# Tuning a helical minibinder against von Willebrand factor A domain-containing protein 5A

This site posed a mixed chemical problem: a helix rich in leucine and valine lay beside a second helix bearing both aromatic and charged side chains. A binder had to cover greasy surface while accommodating the polar groups around it. The target was von Willebrand factor A domain-containing protein 5A from Otophysi, possibly just one domain of it.

Target sequence: MDPLLQLVSLLQLVSLQKASGCWELNASLAAVFGKTESEVANHRPAQVDGSVWATVLALIWLYACRSDDQVEWQFVAMKAASWIRSQKPEGLSQCVSDGNVLLGGQVTEGMLGI

Starting binder, 89 residues: MERFLRRIIKSIRKKLKKLMKLGGGSSELEEIFEIIDKIFKQIFNRYHEYGDDPDFAMMYLKELIQILRKIERLLEALERAIKAKRRRK

Co-folded model of the target and the binder:
Amino acid sequence: MDPLLQLVSLLQLVSLQKASGCWELNASLAAVFGKTESEVANHRPAQVDGSVWATVLALIWLYACRSDDQVEWQFVAMKAASWIRSQKPEGLSQCVSDGNVLLGGQVTEGMLGI
Amino acid sequence: MERFLRRIIKSIRKKLKKLMKLGGGSSELEEIFEIIDKIFKQIFNRYHEYGDDPDFAMMYLKELIQILRKIERLLEALERAIKAKRRRK
């Protein structure tokens, strides 16, 4: 049953990605992480845009939680990383650090391609 | 590509319903069924929005289909496992 739930969570994350490559910070995305929208929003660094925060979290989740399925999300992750780089965000190191704390990951900016 | 996606979705829905009957109405399977239905409606509502970047749209749909195929294969394996247990009786 766990493998089925994990694939369904992956499907849900992929289905939420915008054509630009980003995610919106909302309840549907937070549910993929097993969190409420408030939990996710309250941990966002002040200088980081909500869409940048959401997109970094999605990437952390993929690399930390779904590494066994990487073939199934390579283009999703590539488009997301490209979108983040195009935004030239401030506070990206803090964003990755805080995202790791929230999701229990240990991924680096280098691993995410941002 | 839409007809192919609809066919896989229909197959997954059918297999889930079959498993729920075989499993005696597991609440976990019922929850998964509802989640999958919401995801499918969401995919079709947004499918036409991906026309802005056709190269991305093709690769995005390919990855969606690969995930759906994994789900389909897992459901088939679960059905075979349940049927094998029932044959011992």
């Amino acid at each position: 049953m766990d493998p089925l739930l994990q694939l369904v969570s992956l499907l849900q994350l992929v289905s939420l990605q915008k054509a630009s490559g980003c995610w919106e910070l909302n309840a549907s995305l937070a549910a993929v992480f097993g969190k409420t929208e408030s939990e996710v929003a309250n941990h966002r660094p002040a200088q980081v845009d909500g869409s940048v925060w959401a997109t970094v979290l999605a990437l952390i989740w993929l690399y930390a939680c779904r590494s066994d399925d990487q073939v199934e999300w390579q283009f999703v992750a590539m488009k997301a990383a490209s979108w983040i780089r195009s935004q030239k965000p401030e506070g990206l190191s803090q964003c990755v650090s805080d995202g790791n704390v929230l999701l229990g990951g240990q991924v680096t900016e280098g691993m995410l391609g941002i | 590509m839409e007809r192919f996606l609809r066919r896989i979705i229909k197959s997954i829905r059918k297999k889930l319903k079959k498993l729920m009957k075989l499993g005696g109405g597991s609440s976990e399977l019922e929850e998964i069924f509802e989640i999958i239905d919401k995801i499918f409606k969401q995919i079709f509502n947004r499918y036409h929005e991906y026309g802005d970047d056709p190269d991305f749209a093709m690769m995005y749909l390919k990855e969606l289909i690969q995930i759906l195929r994994k789900i389909e294969r897992l459901l088939e394996a679960l059905e075979r496992a349940i049927k094998a247990k029932r044959r011992r009786k």

Every structure and outcome here was computed, and none came from an assay. Each round mutated the incumbent, meaning the best design so far, and was judged against it. Residues belong to the binder unless labelled as the target's.

## Round 1: I32D and F56M

I32, on helix 2, rested against target M1, L4 and L5, while F56, on helix 3, touched target A19 and K79. The two mutations left a weaker predicted binder. M56 shifted to target F75, and D32 kept only target L4 while sitting near target D2. Putting an acid between greasy surface and another acid probably hurt, though F56M may have contributed.

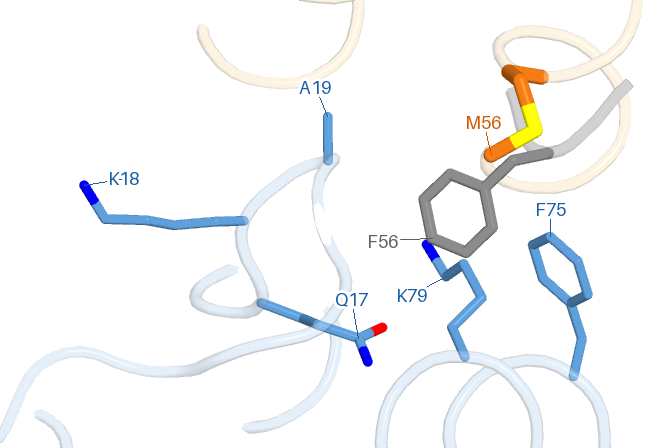
F56M near target A19, F75 and K79, with the old side chain gray, the new one orange and target residues blue. The close-ups each come from a single predicted structure, whose polar contacts are dashed; the discussion ignores those that don't recur across predictions.

## Round 2: E49K and K70E

E49, on helix 2, grazed target A19. K70, on helix 3, lay against target L7 and formed salt bridges with target D69 and E72. With both charges reversed, the modelled target was engaged far worse than by the incumbent. K49 found no steady partner, and E70 faced the like charge of target E72. Trading attraction for repulsion was the likeliest cause.

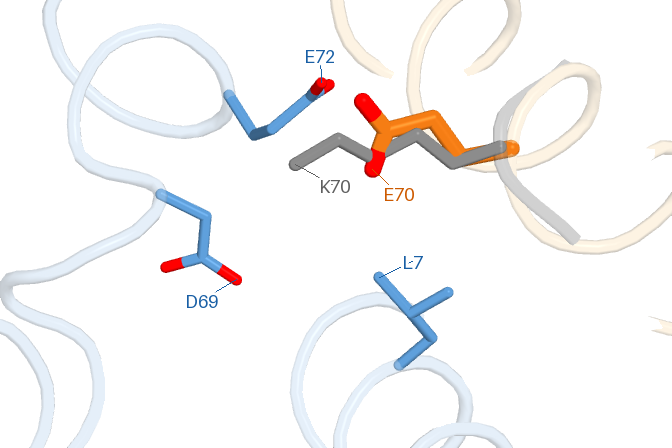
K70E beside target L7, D69 and E72.

## Round 3: F56I and E63Y

F56 touched target A19 and K79. E63, on helix 3, nestled against target E72, W73 and F75 and hydrogen-bonded to the backbone of target Q74, F75 and V76. Incorporating the pair was predicted to reduce affinity. I56 only skimmed its neighbours, and Y63 made none of those hydrogen bonds, suggesting that a bulky ring was a poor substitute for a compact polar group.

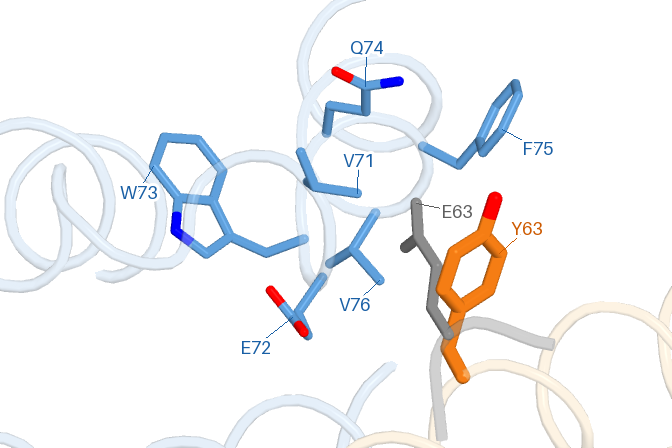
E63Y against target residues V71 through V76.

## Round 4: E63N

This time E63, with its bonds to the target backbone, changed alone. Scoring suggested better binding, and E63N was carried forward. N63 hydrogen-bonded to the backbone of target V71, E72, F75 and V76. An amide can both donate and accept hydrogen bonds, which probably suited this spot, and removing a negative charge beside target E72 may also have helped.

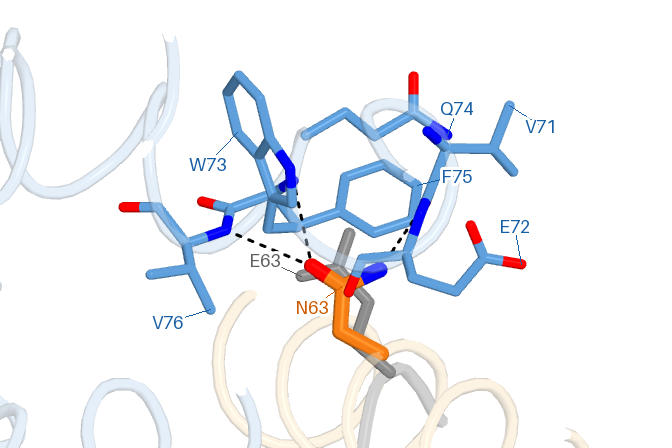
E63N among target V71, E72, F75 and V76.

## Round 5: F56V and Y60E

F56 now leaned on target K79. Y60, a helical turn away, covered target V14 and V76 and hydrogen-bonded to the V14 backbone. These mutations left a much weaker binder in the prediction. V56 lost steady contact, while E60 formed a salt bridge with target K79 and D53 lost its own. Swapping salt bridges apparently could not repay the loss of two aromatic rings.

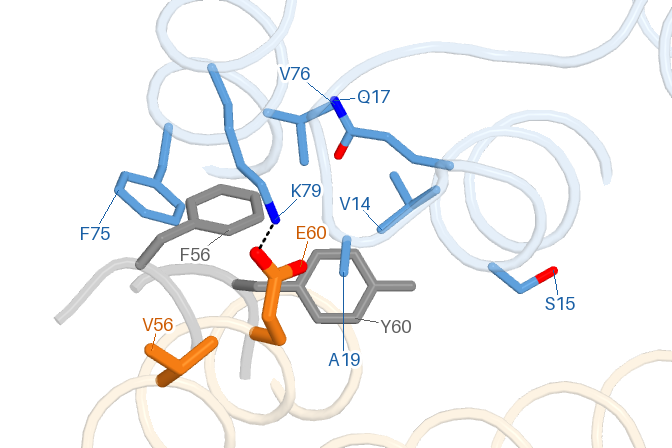
Y60E and F56V near target V14, V76 and K79.

## Round 6: D53S

D53, in the loop before helix 3, formed a salt bridge with target K79. With serine in its place, predicted engagement was worse than the incumbent's. S53 hardly reached the lysine, and N63 lost its packing against target V76. The charge pair seemed useful in this design, although serine could also have altered the loop.

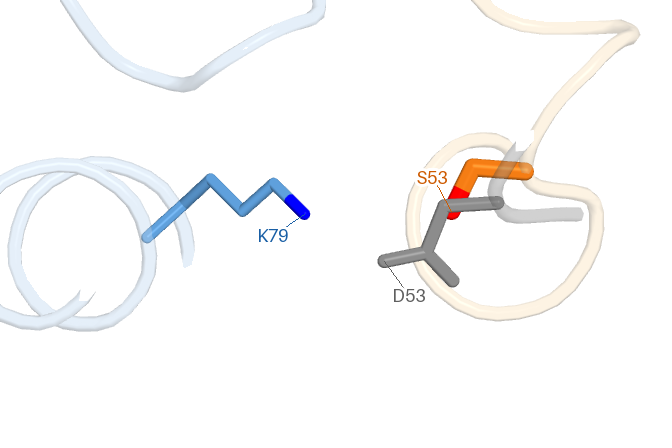
D53S next to target K79.

## Round 7: R46T and E76R

R46, on helix 2, lightly brushed target S15 through K18, and E76, on helix 3, had no steady target contact. Incorporating both mutations lowered predicted affinity. T46 just grazed target S15, and R76 stayed off the interface. Such small contact changes did not explain the loss.

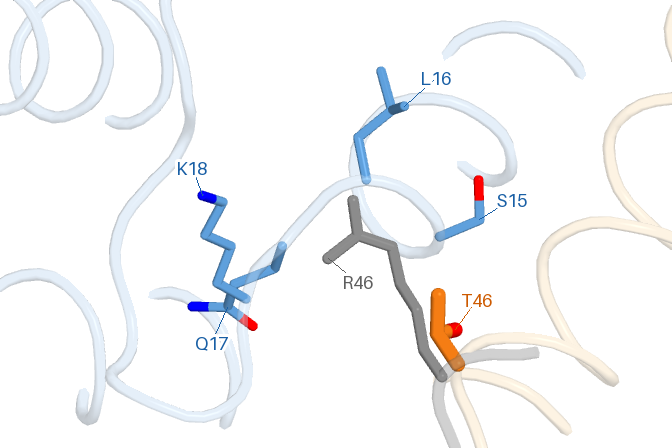
R46T alongside target S15, L16, Q17 and K18.

## Round 8: F56I and L78V

F56 rested on target K79, and L78, late in helix 3, skimmed target L4. Scoring suggested far poorer binding. I56 scarcely met the lysine and V78 lost steady contact. The D53 salt bridge and Y60's hold on target V14 also disappeared, so the cost may have come from disturbed neighbours.

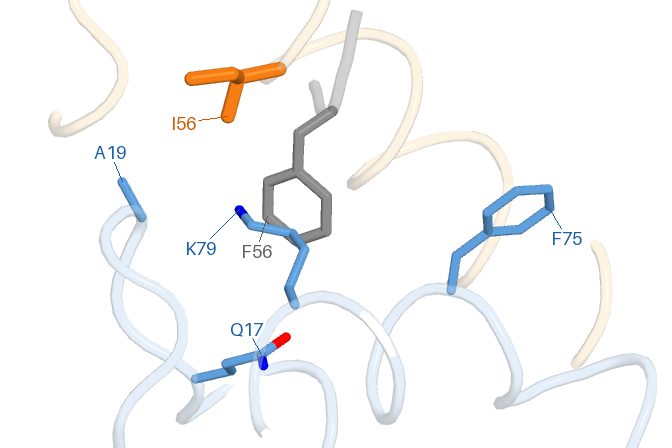
F56I near target Q17, A19, F75 and K79.

## Round 9: D53E and K70A

D53 paired with target K79, and K70 with target D69 and E72. Mutating both left a much weaker predicted binder. E53 moved onto target A19, A70 retained only target L7, and N63 lost its bonds to the backbone of target V71 and E72. Together with round 2, this pointed to the value of the lysine, though neither round isolated it.

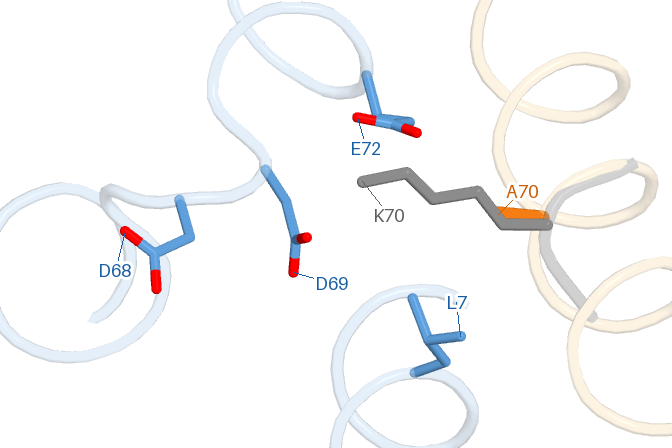
K70A facing target L7, D68, D69 and E72.

## Round 10: F56L and L74A

F56 contacted target K79, while L74, on helix 3, sat against target P3 and L4. With these mutations in place, the modelled target was engaged worse than by the incumbent. L56 moved to target F75, the D53 salt bridge broke, and A74 only brushed target L4 and L7. Alanine may have been too short to cover this patch, but either mutation could have been responsible.

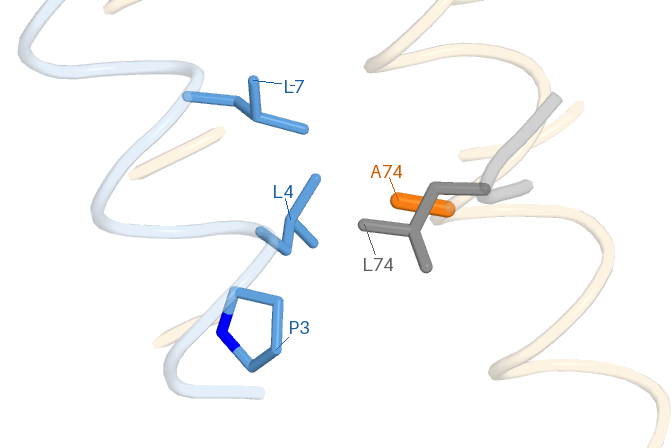
L74A near target P3, L4 and L7.

## Round 11: L64V and L74V

Both leucines lay on helix 3, L64 against target V14 and L74 against target P3 and L4. Incorporating the valines boosted predicted affinity, and both joined the incumbent. V74 kept the old contacts, whereas V64 only grazed target L11 and V14. On helix 2, E28, I32 and Q42 gained packing on target L5, V8 and S15, respectively. Smaller side chains perhaps let the binder settle better, but neither mutation could claim sole credit.

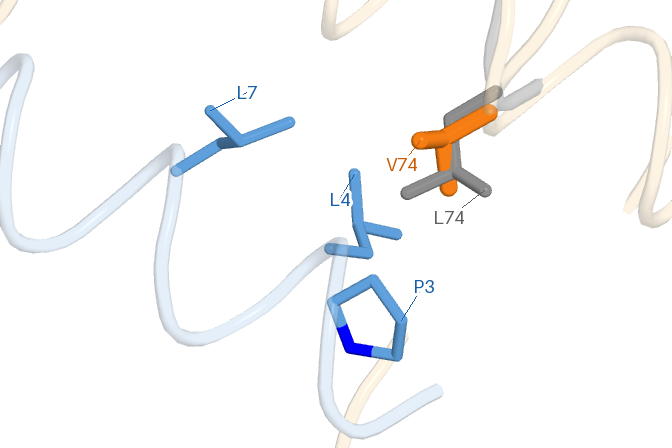
L74V beside target P3, L4 and L7.

## Round 12: I35K and V74E

I35, on helix 2, made only glancing contact with target V8, and V74 covered target P3 and L4. Scoring suggested essentially unchanged binding, so the incumbent stayed. K35 skimmed target V8 and Q12, and E74 preserved the valine's contacts. Both positions probably lay near enough to the rim for a charged tip to reach water.

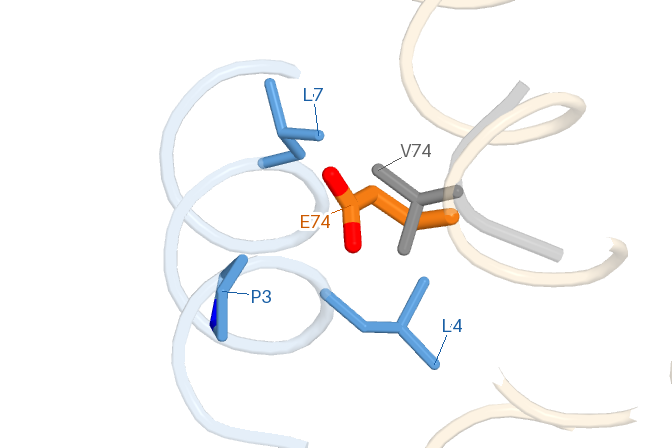
V74E next to target P3, L4 and L7.

## Round 13: I67P

I67, in the middle of helix 3, touched target L10, L11, V14 and E72. Proline there left a far weaker predicted binder. Of those partners, P67 kept only target L11, and the helix 2 contacts gained in round 11 vanished. Losing central hydrophobic packing probably mattered, and proline may also have distorted the helix.

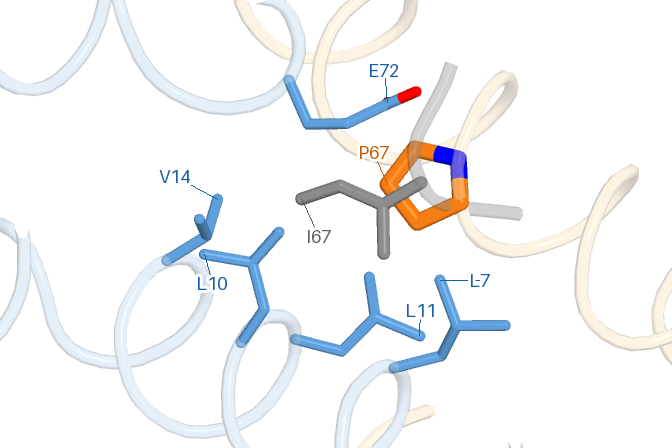
I67P among target L7, L10, L11, V14 and E72.

## Round 14: R46V and V74E

R46 now lay along target Q17 and K18 and hydrogen-bonded to the Q17 backbone, while V74 rested on target P3 and L4. With both replaced, predicted engagement about matched that of the incumbent, which was retained. V46 only brushed target S15, Q17 and A19, and E74 again kept the valine's contacts. The arginine's hydrogen bond appeared dispensable.

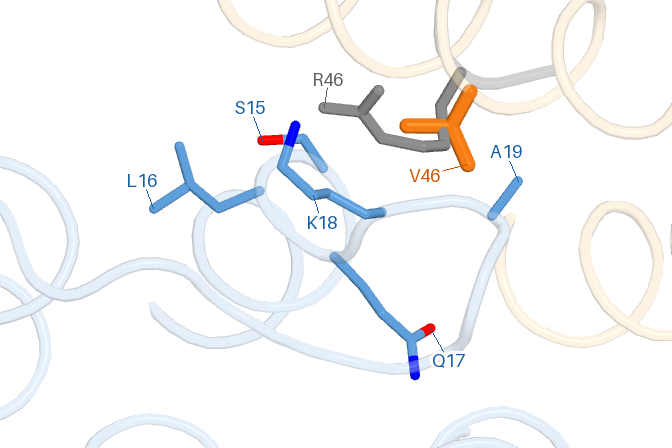
R46V near target residues S15 through A19.

## Round 15: S26E and I32F

S26, in the loop before helix 2, grazed target M1, and I32 fitted against target L4, L5 and V8. Incorporating the pair was predicted to reduce affinity. E26 had no steady contact, and both F32 and E28 lost touch with target L5. The ring may have been the wrong shape for this patch despite being hydrophobic.

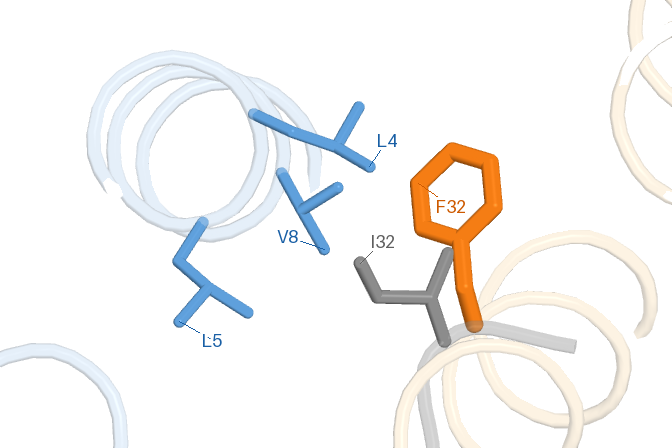
I32F against target L4, L5 and V8.

## Round 16: R46V and F56G

R46 contacted target Q17 and K18, and F56 lay against target F75, V76 and K79. Scoring suggested better binding, and both mutations were carried forward. The new residues hardly touched the target, but E49 gained packing and a backbone hydrogen bond at target A19, and Y50 settled onto target K79. The D53 salt bridge was lost.

Removing the side chain at 56 may have made room that methionine, isoleucine, valine and leucine had not. All of those came with other mutations, however, and glycine was not tested alone either.

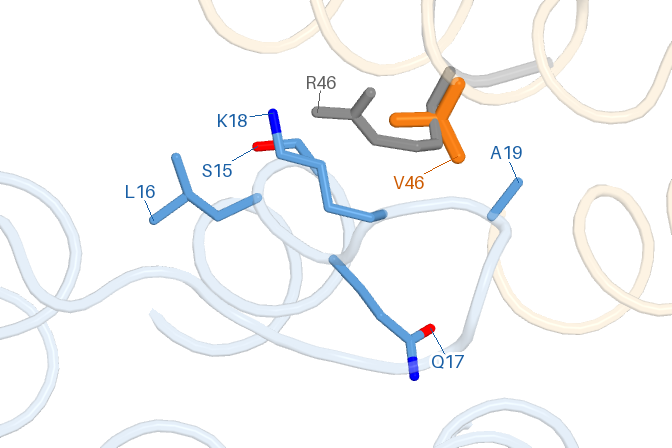
R46V beside target S15, Q17 and A19.

## Round 17: I32E and V64E

I32 covered target L4, L5 and V8, while V64 lightly met target L11 and V14. Two glutamates left a much weaker binder in the model. E32 barely reached the old partners. E64 hydrogen-bonded to the backbone of target S15, but I43 lost its packing on target L11 and S15. Placing charges against the greasy helix probably cost more than the new bond returned.

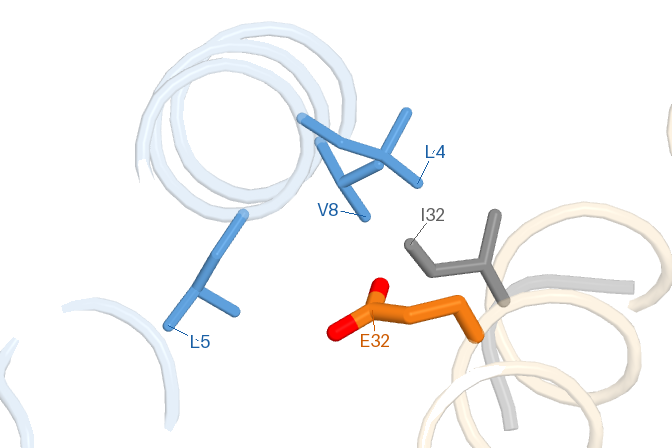
I32E facing target L4, L5 and V8.

## Round 18: K17R

K17, on helix 1, had no steady target contact. With arginine there, the target was predicted to be engaged about as well as by the incumbent, which stayed. R17 also remained off the interface, so this charge-preserving swap had little to influence.

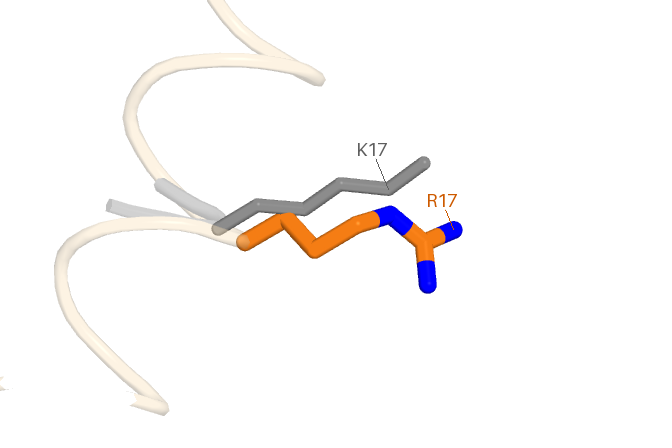
K17R, with no target residue close enough to be drawn.

## Round 19: Q66P and I67V

On helix 3, Q66 touched target E72, and I67 touched target L10, L11, V14 and E72. Incorporating both left predicted affinity about the same, and neither was kept. P66 still met target E72, and V67 held all three hydrophobic partners. Since this helix tolerated a proline one position over, the loss in round 13 probably owed much to missing packing at 67.

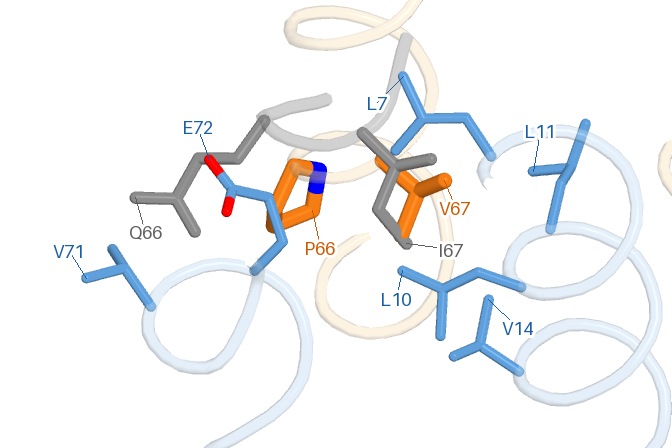
I67V and Q66P near target L10, L11, V14 and E72.

## The final design

The best design came from round 16 and carried R46V, F56G, E63N, L64V and L74V. It was predicted to bind far better than the start, with a confidently modelled interface.

Final sequence: MERFLRRIIKSIRKKLKKLMKLGGGSSELEEIFEIIDKIFKQIFNVYHEYGDDPDGAMMYLKNVIQILRKIERVLEALERAIKAKRRRK

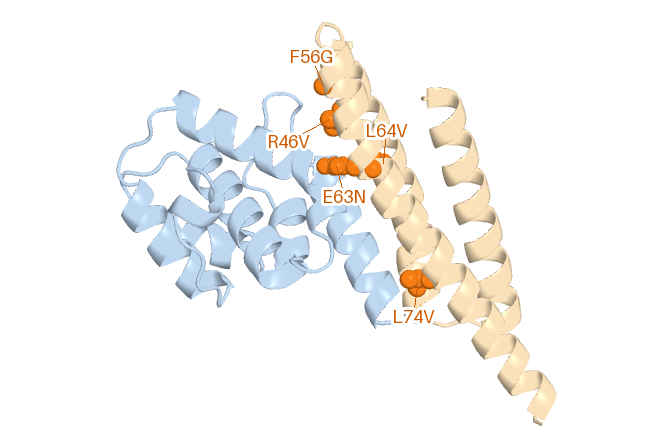
The final complex, with the target pale blue, the binder pale orange and side chains differing from the start as orange spheres.

## What this target wants from a binder

The predictions favored aliphatic cover along the target's leucine-rich helix: I32 on target L4, L5 and V8, and isoleucine or valine at 67 on target L10, L11 and V14. I39, I43, L68, I71 and L75 completed that surface but were never varied. Y60 added aromatic packing and a backbone hydrogen bond at target V14.

Among polar contacts, the clearest preference was for a small neutral amide at 63, bonded to the backbone of target F75 and V76. A positive charge at 70, facing target D69 and E72, also looked important. The D53 salt bridge helped early but was absent from the final model.

Smaller residues were favored in pairs, valines at 64 and 74 and valine at 46 with glycine at 56, while positions 35 and 74 tolerated charge. The predictions argued against proline at 67 and, less directly because other mutations came along, against acids at 32, 60, 64 and 70, aromatic rings at 32 and 63, and alanine at 70 and 74.